Interviewer: The starting design is an antibody Fv: VH: QVQLPESGPRLVKPSETLSLTCSVSGESNEDTQEHFTWIRQHPGKGLEWIGNIADDGKARYSPSLKTRLTISIDTSKNQFYLRLNSATAADTAVYYCARVINEFGSGRGIPEKKVVWGQGTTVTVSS VL: DIVMTQSPLSLPVTPGEPASISCRSSQSLLVSNGQSNLDWYLQKPGQSPQLLIYLASNRASGVPDRFSGSGSGTYFTLKISRVEAEDVGVYYCMQSYDNPYTFGQGTKVEIK

Its target is the S4 domain protein YaaA: MKNIEKVKISTEFIKLDQFLKWLAVVDSGSEAKEVILNGEVKVNGDVEKRRGRKIYPEYKVEVFDKIYVVE

Structure prediction before any mutation:
């Protein structure tokens, strides 16, 4: 069972690569790009390979062993 | 520069639709994100947020206006739009558009925020 | 709706003196990184609003350093260390924490 963490973002939305950096899921933009393009991230249940996918409130982002629920 | 080009009547009859266009220009890059906002100011009153939209067409609306309100964007024309159906005298206000820009750096810090406002246009709802 | 309450609503000032405006939210504006989704805007007479402070304490580009913001959660303060004649206008706080985004009533700053 994956760990669930609720997060409140400071902007209207945040792009997926910035989201991963902002939460310190990755250490760099290069790592964010690699993780996303390799299909290791799901957004709202679907694999997402776009670094620029907009993440809005009520979205779920799954990566590694965590699920982030955006408030 | 954000502008409010003339796109419909500034005098609107009750029950008709208030329509406005905001033309925007400028550039963004990989590290910026932006959205476009409508705000109004009733005569002698403070500011009221109406809603916003991102370039993917996803809009958010003030709940008090949601049933009458449509915000849309045409990125090929660099324009976004306000439609407010069933206008009443209570909709008389100065309407502002604004471009909200957040610039993320290479770190995990606070994005740098900039808000570029239009000059505002007065819409009167009267018979 | 989150209610934003400003105090005072009218603030006559003498040039060269400090000024302070408070803003209180009906609920916390804290986001996950520890910042608060609270902005300050100035609307000078006859002009559109302009951003002064974002995320409670960050000055927007081009804003003089005599303006500072502080506070967190539910209580916020905008300070002008030495008021100048060009600082007259109506100051608004705004929360962007939850829909609908809401403004305070405004504080009219004017030279006495």
């Amino acid at each position: 069972m994956k760990n669930i963490e609720k997060v409140k973002i400071s902007t209207e939305f945040i792009k997926l690569d910035q989201f991963l950096k902002w939460l310190a899921v990755v250490d760099s933009g290069s790592e964010a790009k690699e993780v996303i393009l390799n299909g290791e991230v799901k957004v709202n249940g679907d694999v997402e390979k776009r670094r620029g996918r907009k993440i809005y409130p009520e979205y779920k982002v799954e990566v590694f062993d965590k699920i982030y629920v955006v408030e | 520069q954000v502008q409010l080009p003339e796109s419909g009547p500034r005098l609107v009859k009750p029950s008709e639709t208030l329509s406005l266009t905001c033309s925007v220009s400028g550039e963004s890059n990989e590290d910026t994100q932006e959205h476009f906002t409508w705000i109004r100011q009733h005569p002698g009153k403070g500011l009221e947020w109406i809603g916003n939209i991102a370039d993917d067409g996803k809009a958010r609306y003030s709940p008090s206006l949601k049933t009458r309100l449509t915000i849309s964007i045409d990125t090929s024309k660099n324009q976004f739009y306000l439609r407010l159906n069933s206008a009443t005298a209570a909709d008389t206000a100065v309407y502002y558009c604004a471009r909200v820009i957040n610039e993320f750096g290479s770190g995990r810090g606070i994005p740098e925020k900039k808000v570029v406002w239009g000059q505002g246009t007065t819409v009167t709802v009267s018979s | 709706d989150i209610v934003m309450t400003q105090s005072p609503l009218s603030l006559p000032v003498t040039p060269g003196e400090p000024a302070s405006i408070s803003c209180r939210s009906s609920q916390s504006l804290l986001v996950s990184n520890g910042q608060s989704n609270l902005d300050w805007y100035l609307q000078k007479p006859g002009q559109s609003p302009q951003l002064l402070i974002y995320l409670a304490s960050n000055r927007a580009s081009g804003v003089p350093d005599r303006f500072s913001g502080s506070g967190s959660g539910t209580y916020f303060t905008l300070k002008i260390s030495r008021v100048e004649a060009e600082d007259v206008g109506v100051y608004y706080c705004m929360q962007s924490y939850d829909n609908p985004y809401t403004f305070g009533q405004g504080t009219k700053v004017e030279i006495k």

How do they sit together?

Designer: Every structure and outcome here is computed, and none is measured in an assay. Numbering runs sequentially along each chain. Target E12 is surrounded by VH H35, N52 and R60 and VL Y101. VH D55 forms a salt bridge with target K54, CDR-H3 reaches the helix bearing target K21 and W22, and CDR-L1 lies along target K8 to S10.

Interviewer: VL Y97 rests against target K8 and hydrogen-bonds to it through its backbone. If built, would a mutant with Y to H at position 97 beat the starting design?

Designer: Probably not; they'd be even. Histidine keeps both interactions, suggesting that neither needs tyrosine. The starting design remains our template, the best so far.

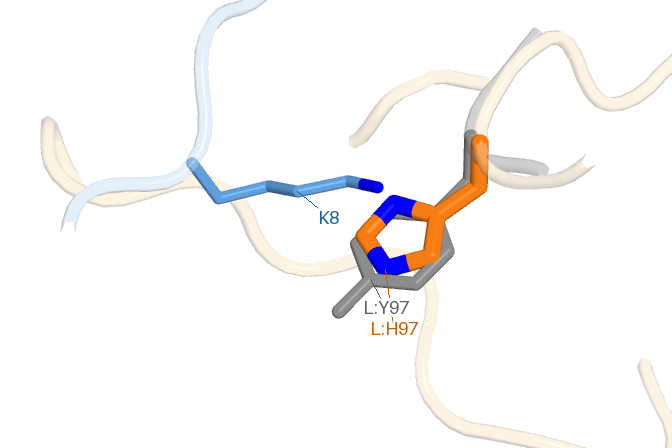
VL Y to H at position 97 beside target K8, with the old side chain gray, the new one orange and the target blue. In every panel, a dashed line is a polar contact in that particular model; the description keeps to bonds found in a majority of the models.

Interviewer: VH E34 grazes target F13. What does E to D at position 34 do to the strength of the complex?

Designer: Nothing notable is predicted. The shorter acid is just as marginal to the interface.

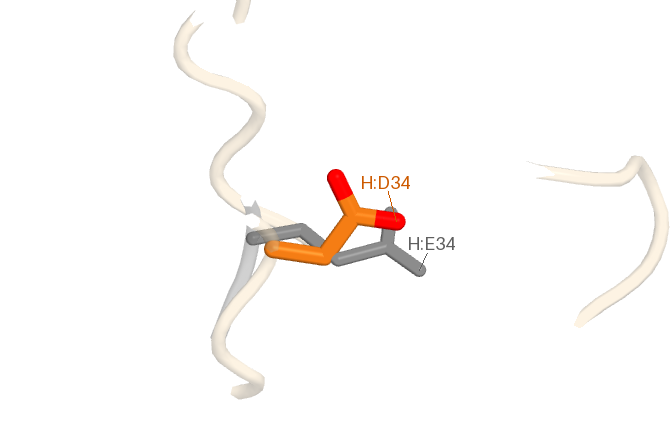
VH E to D at position 34.

Interviewer: VH G107 brushes target K21. Would G to L at position 107 hurt binding?

Designer: No, likely no real effect. Leucine finds no lasting partner, and neighboring VH S106 loses its backbone hydrogen bond to target K21, apparently at little cost.

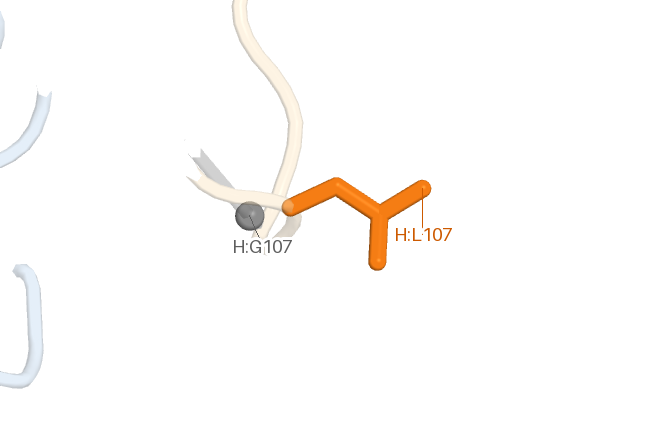
VH G to L at position 107.

Interviewer: VH E30 only just reaches target K15. Would E to D at position 30 beat the template?

Designer: Probably not; expect a tie. Aspartate keeps the charge and the faint contact.

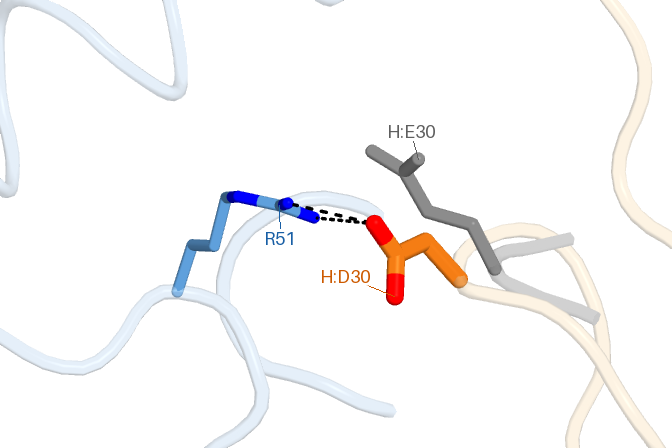
VH E to D at position 30, with target R51.

Interviewer: VH N29 also skims target K15. What does N to D at position 29 do?

Designer: Little to predicted binding, although its backbone now hydrogen-bonds to that lysine. None of the substitutions so far is carried forward.

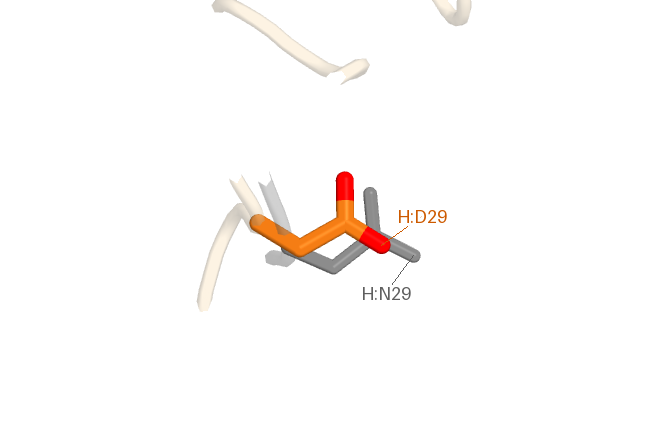
VH N to D at position 29.

Interviewer: VL N33 lies against target W22. Would N to E at position 33 hurt?

Designer: No, it should help, actually. Glutamate stays against the tryptophan and adds a hydrogen bond. Its longer reach plausibly lets the carboxylate meet the indole NH. This mutant becomes the template.

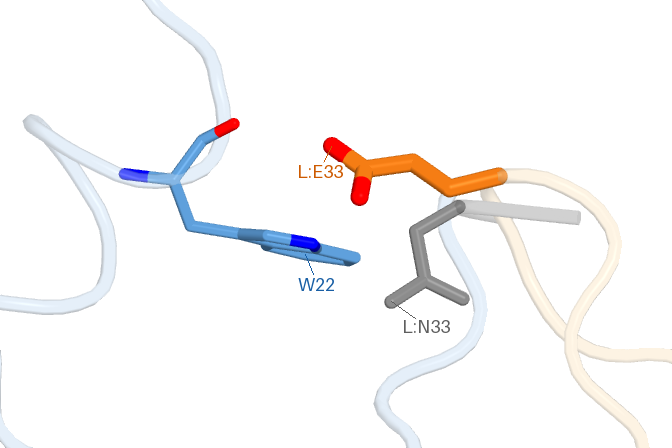
VL N to E at position 33, with target W22.

Interviewer: VL V31 touches target K8 and S10, and VL Y97 still holds target K8. Would V to G at position 31, with Y to L at position 97, outdo the template?

Designer: Probably not; it would fall short. Neither new residue keeps a steady contact, and VL S32 loses its backbone pairing with target K8. The grip on that strand seems to loosen, though I can't blame either substitution alone.

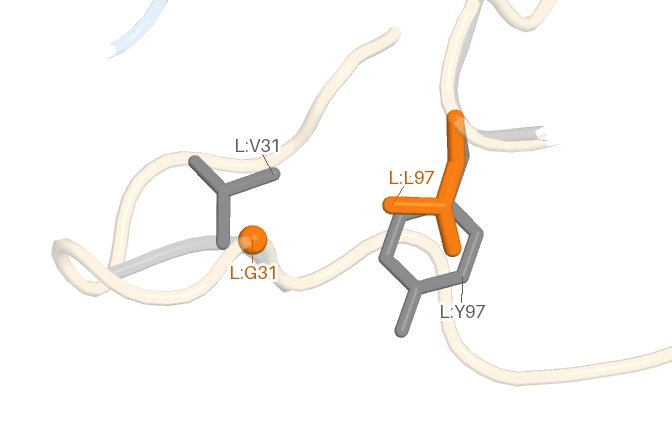
VL V to G at position 31 and Y to L at position 97, with the old binder laid onto the new pose.

Interviewer: VH S106 now makes only glancing contact with target K21. What does S to Y at position 106 do to the complex?

Designer: It's predicted to strengthen it greatly. Tyrosine lies against target K21, A24 and D27. Nearby, VH F104 gains contact with target T11 and W22, and VH G107 pairs backbones with target W22. The large ring probably covers surface that serine cannot, settling the whole loop. This is the new template.

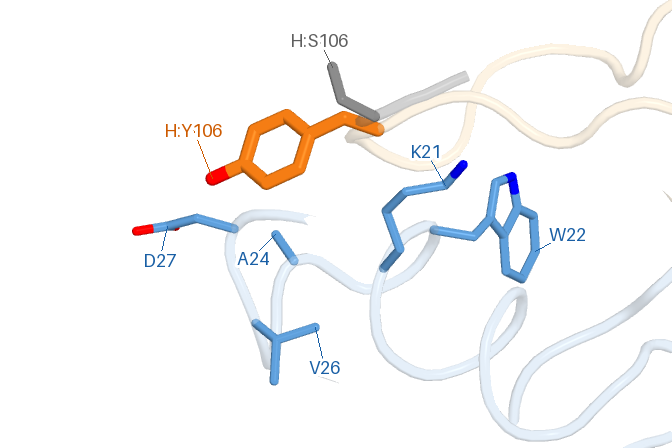
VH S to Y at position 106, with target K21, W22, A24, V26 and D27, and the old binder laid onto the new pose.

Interviewer: VH R60 leans on target E12 and forms a salt bridge with it, while VH Y106 covers the patch you just described. Would R to K at position 60, plus Y to G at position 106, hurt?

Designer: Yes, it's predicted to hurt badly. Lysine keeps the salt bridge without the packing, and glycine scarcely reaches target K21. I suspect the missing ring, but this pair doesn't separate the causes.

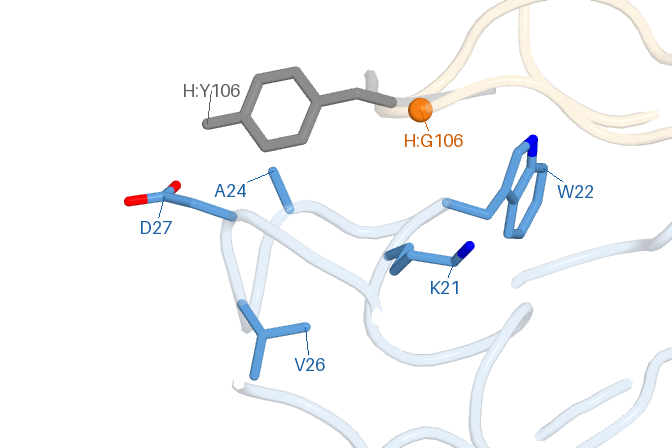
VH Y to G at position 106, with target K21, W22, A24, V26 and D27.

Interviewer: VH G105 lightly touches target K21 and W22. Would G to N at position 105 bind better than the template?

Designer: Probably not; it should be weaker. Asparagine only grazes target W22, and contacts elsewhere are both gained and lost, giving no clear explanation. The loop may need glycine's flexibility.

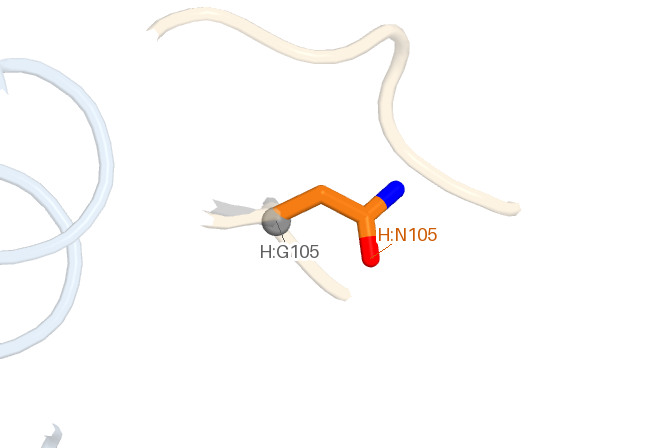
VH G to N at position 105.

Interviewer: In this template, VH E30 has a salt bridge to target R51 and a backbone hydrogen bond to target Q18. VH D55 pairs with target K54. What do E to D at position 30 and D to N at position 55 do together?

Designer: They weaken predicted binding sharply. No reliable pose emerges, so I can't describe new contacts. Shortening one acid and neutralizing the other could disrupt both salt bridges. The earlier tie at position 30 doesn't clear that substitution, because the glutamate had no salt bridge then.

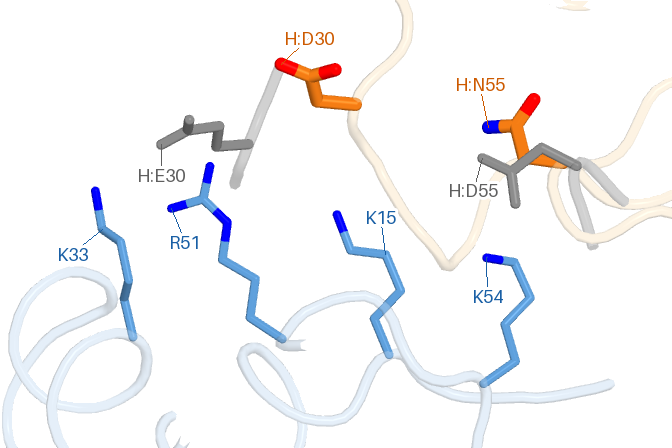
VH E to D at position 30 and D to N at position 55, laid onto the earlier design's pose, with target K15, K33, R51 and K54.

Interviewer: VH K58 rests on target Y56, and VH R60 engages target E12. Would K to I at position 58, with R to K at position 60, hurt how the binder sticks?

Designer: No, it should help. Isoleucine keeps the contact with target Y56, and lysine keeps the salt bridge. VH H35 regains target E12, while VL Q35 and N37 gain contacts with target S10. A nonpolar side chain may suit the aromatic ring better, but the credit belongs to the pair. Both enter the template.

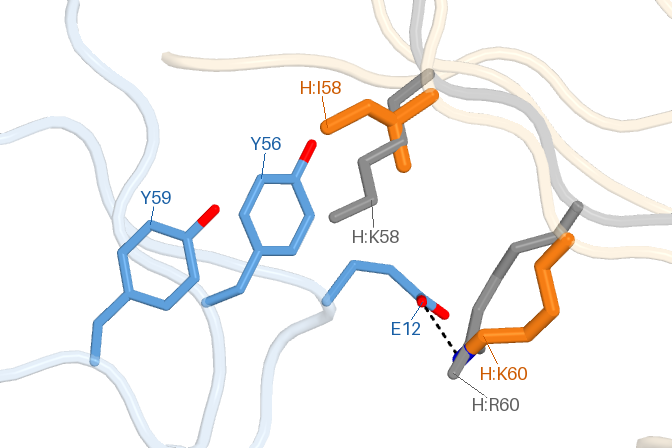
VH K to I at position 58 and R to K at position 60, with target E12, Y56 and Y59.

Interviewer: VH Y106 covers target K21, A24 and D27, and now hydrogen-bonds to that aspartate. Would Y to G at position 106 alone beat the template?

Designer: Probably not; it would fall far short. Glycine has no stable contact, VH F104 loses its backbone bond to target K21, and VH E30 lets go of target Q18 and R51. This isolates the tyrosine's importance and suggests it supports contacts beyond its own.

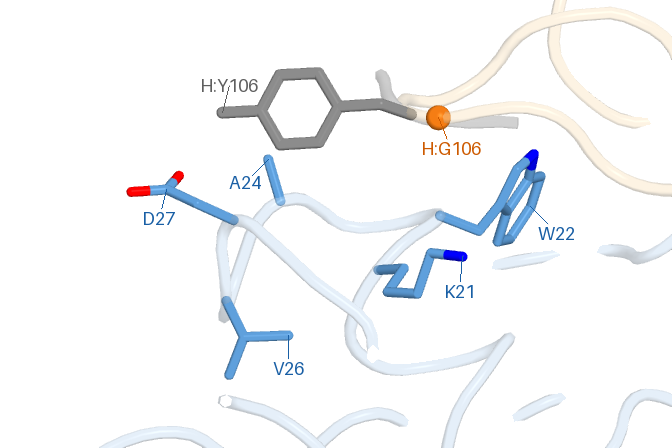
VH Y to G at position 106, with target K21, W22, A24, V26 and D27.

Interviewer: VH N52 hydrogen-bonds to target E12. What does N to R at position 52 do to the complex?

Designer: It's expected to weaken it greatly. Arginine packs against target E12 and forms a salt bridge, so the local contacts don't explain the drop. Elsewhere, hydrogen bonds from VH E30 to target Q18 and VL Q35 to target S10 disappear. Perhaps the extra bulk and charge, where VH K60 already serves that glutamate, shift the fit.

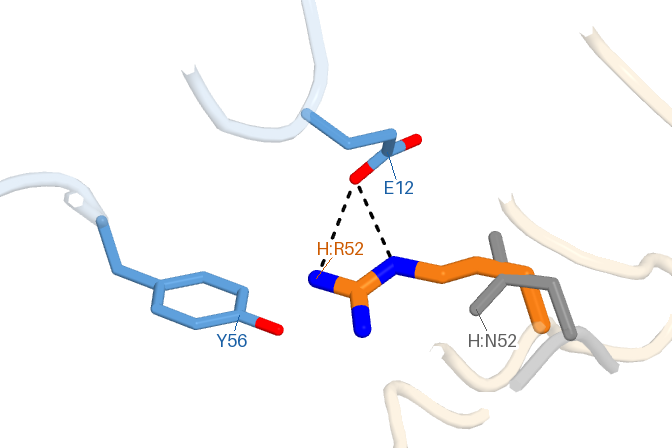
VH N to R at position 52, with target E12 and Y56.

Interviewer: VH D55 has its salt bridge to target K54. Would D to W at position 55 hurt?

Designer: Yes, the predicted loss is large. Tryptophan gives up the bridge and finds no steady contact in return. Along with the mutant carrying asparagine here, this suggests the negative charge matters.

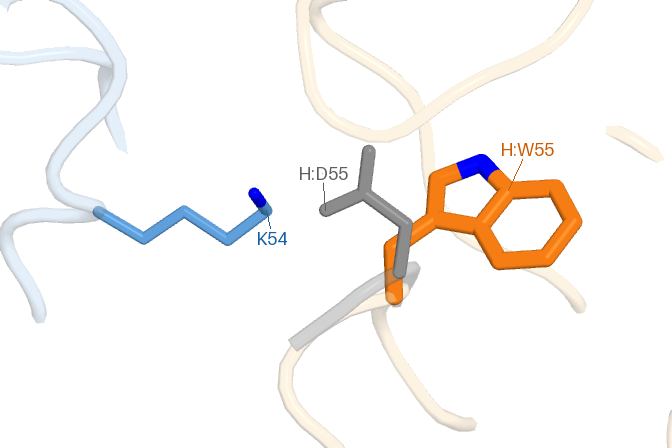
VH D to W at position 55, with target K54.

Interviewer: Which design is best overall?

Designer: The one with N to E at position 33 in VL and, in VH, K to I at position 58, R to K at position 60 and S to Y at position 106. It has a confidently modelled interface and is predicted to bind far better than the start: VH: QVQLPESGPRLVKPSETLSLTCSVSGESNEDTQEHFTWIRQHPGKGLEWIGNIADDGIAKYSPSLKTRLTISIDTSKNQFYLRLNSATAADTAVYYCARVINEFGYGRGIPEKKVVWGQGTTVTVSS VL: DIVMTQSPLSLPVTPGEPASISCRSSQSLLVSEGQSNLDWYLQKPGQSPQLLIYLASNRASGVPDRFSGSGSGTYFTLKISRVEAEDVGVYYCMQSYDNPYTFGQGTKVEIK

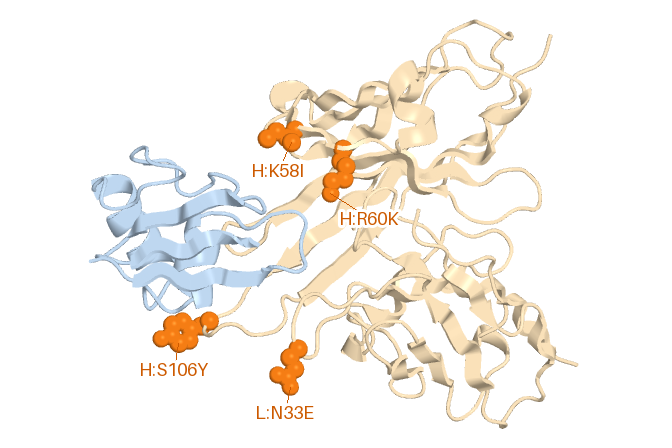
The final complex, with the target pale blue, the binder pale orange and side chains that differ from the start as orange spheres.

Interviewer: So what does this target want from a binder?

Designer: The predictions most clearly favor tyrosine at VH 106, covering target K21, A24 and D27, with VH F104 against target W22 and glycine at VH 105. They favor acids facing the target's basic residues: VH D55 for target K54 and, less certainly, VH E30 for target R51. Around target E12, they prefer compact, polar VH N52 and accept lysine or arginine at VH 60. That lysine does well together with VH I58 against target Y56. Glutamate is favored at VL 33, although its contact with target W22 isn't evident in the final model.

They argue against removing the ring at VH 106, putting arginine at VH 52, giving up the acid at VH 55, or trimming VL V31 and Y97 together.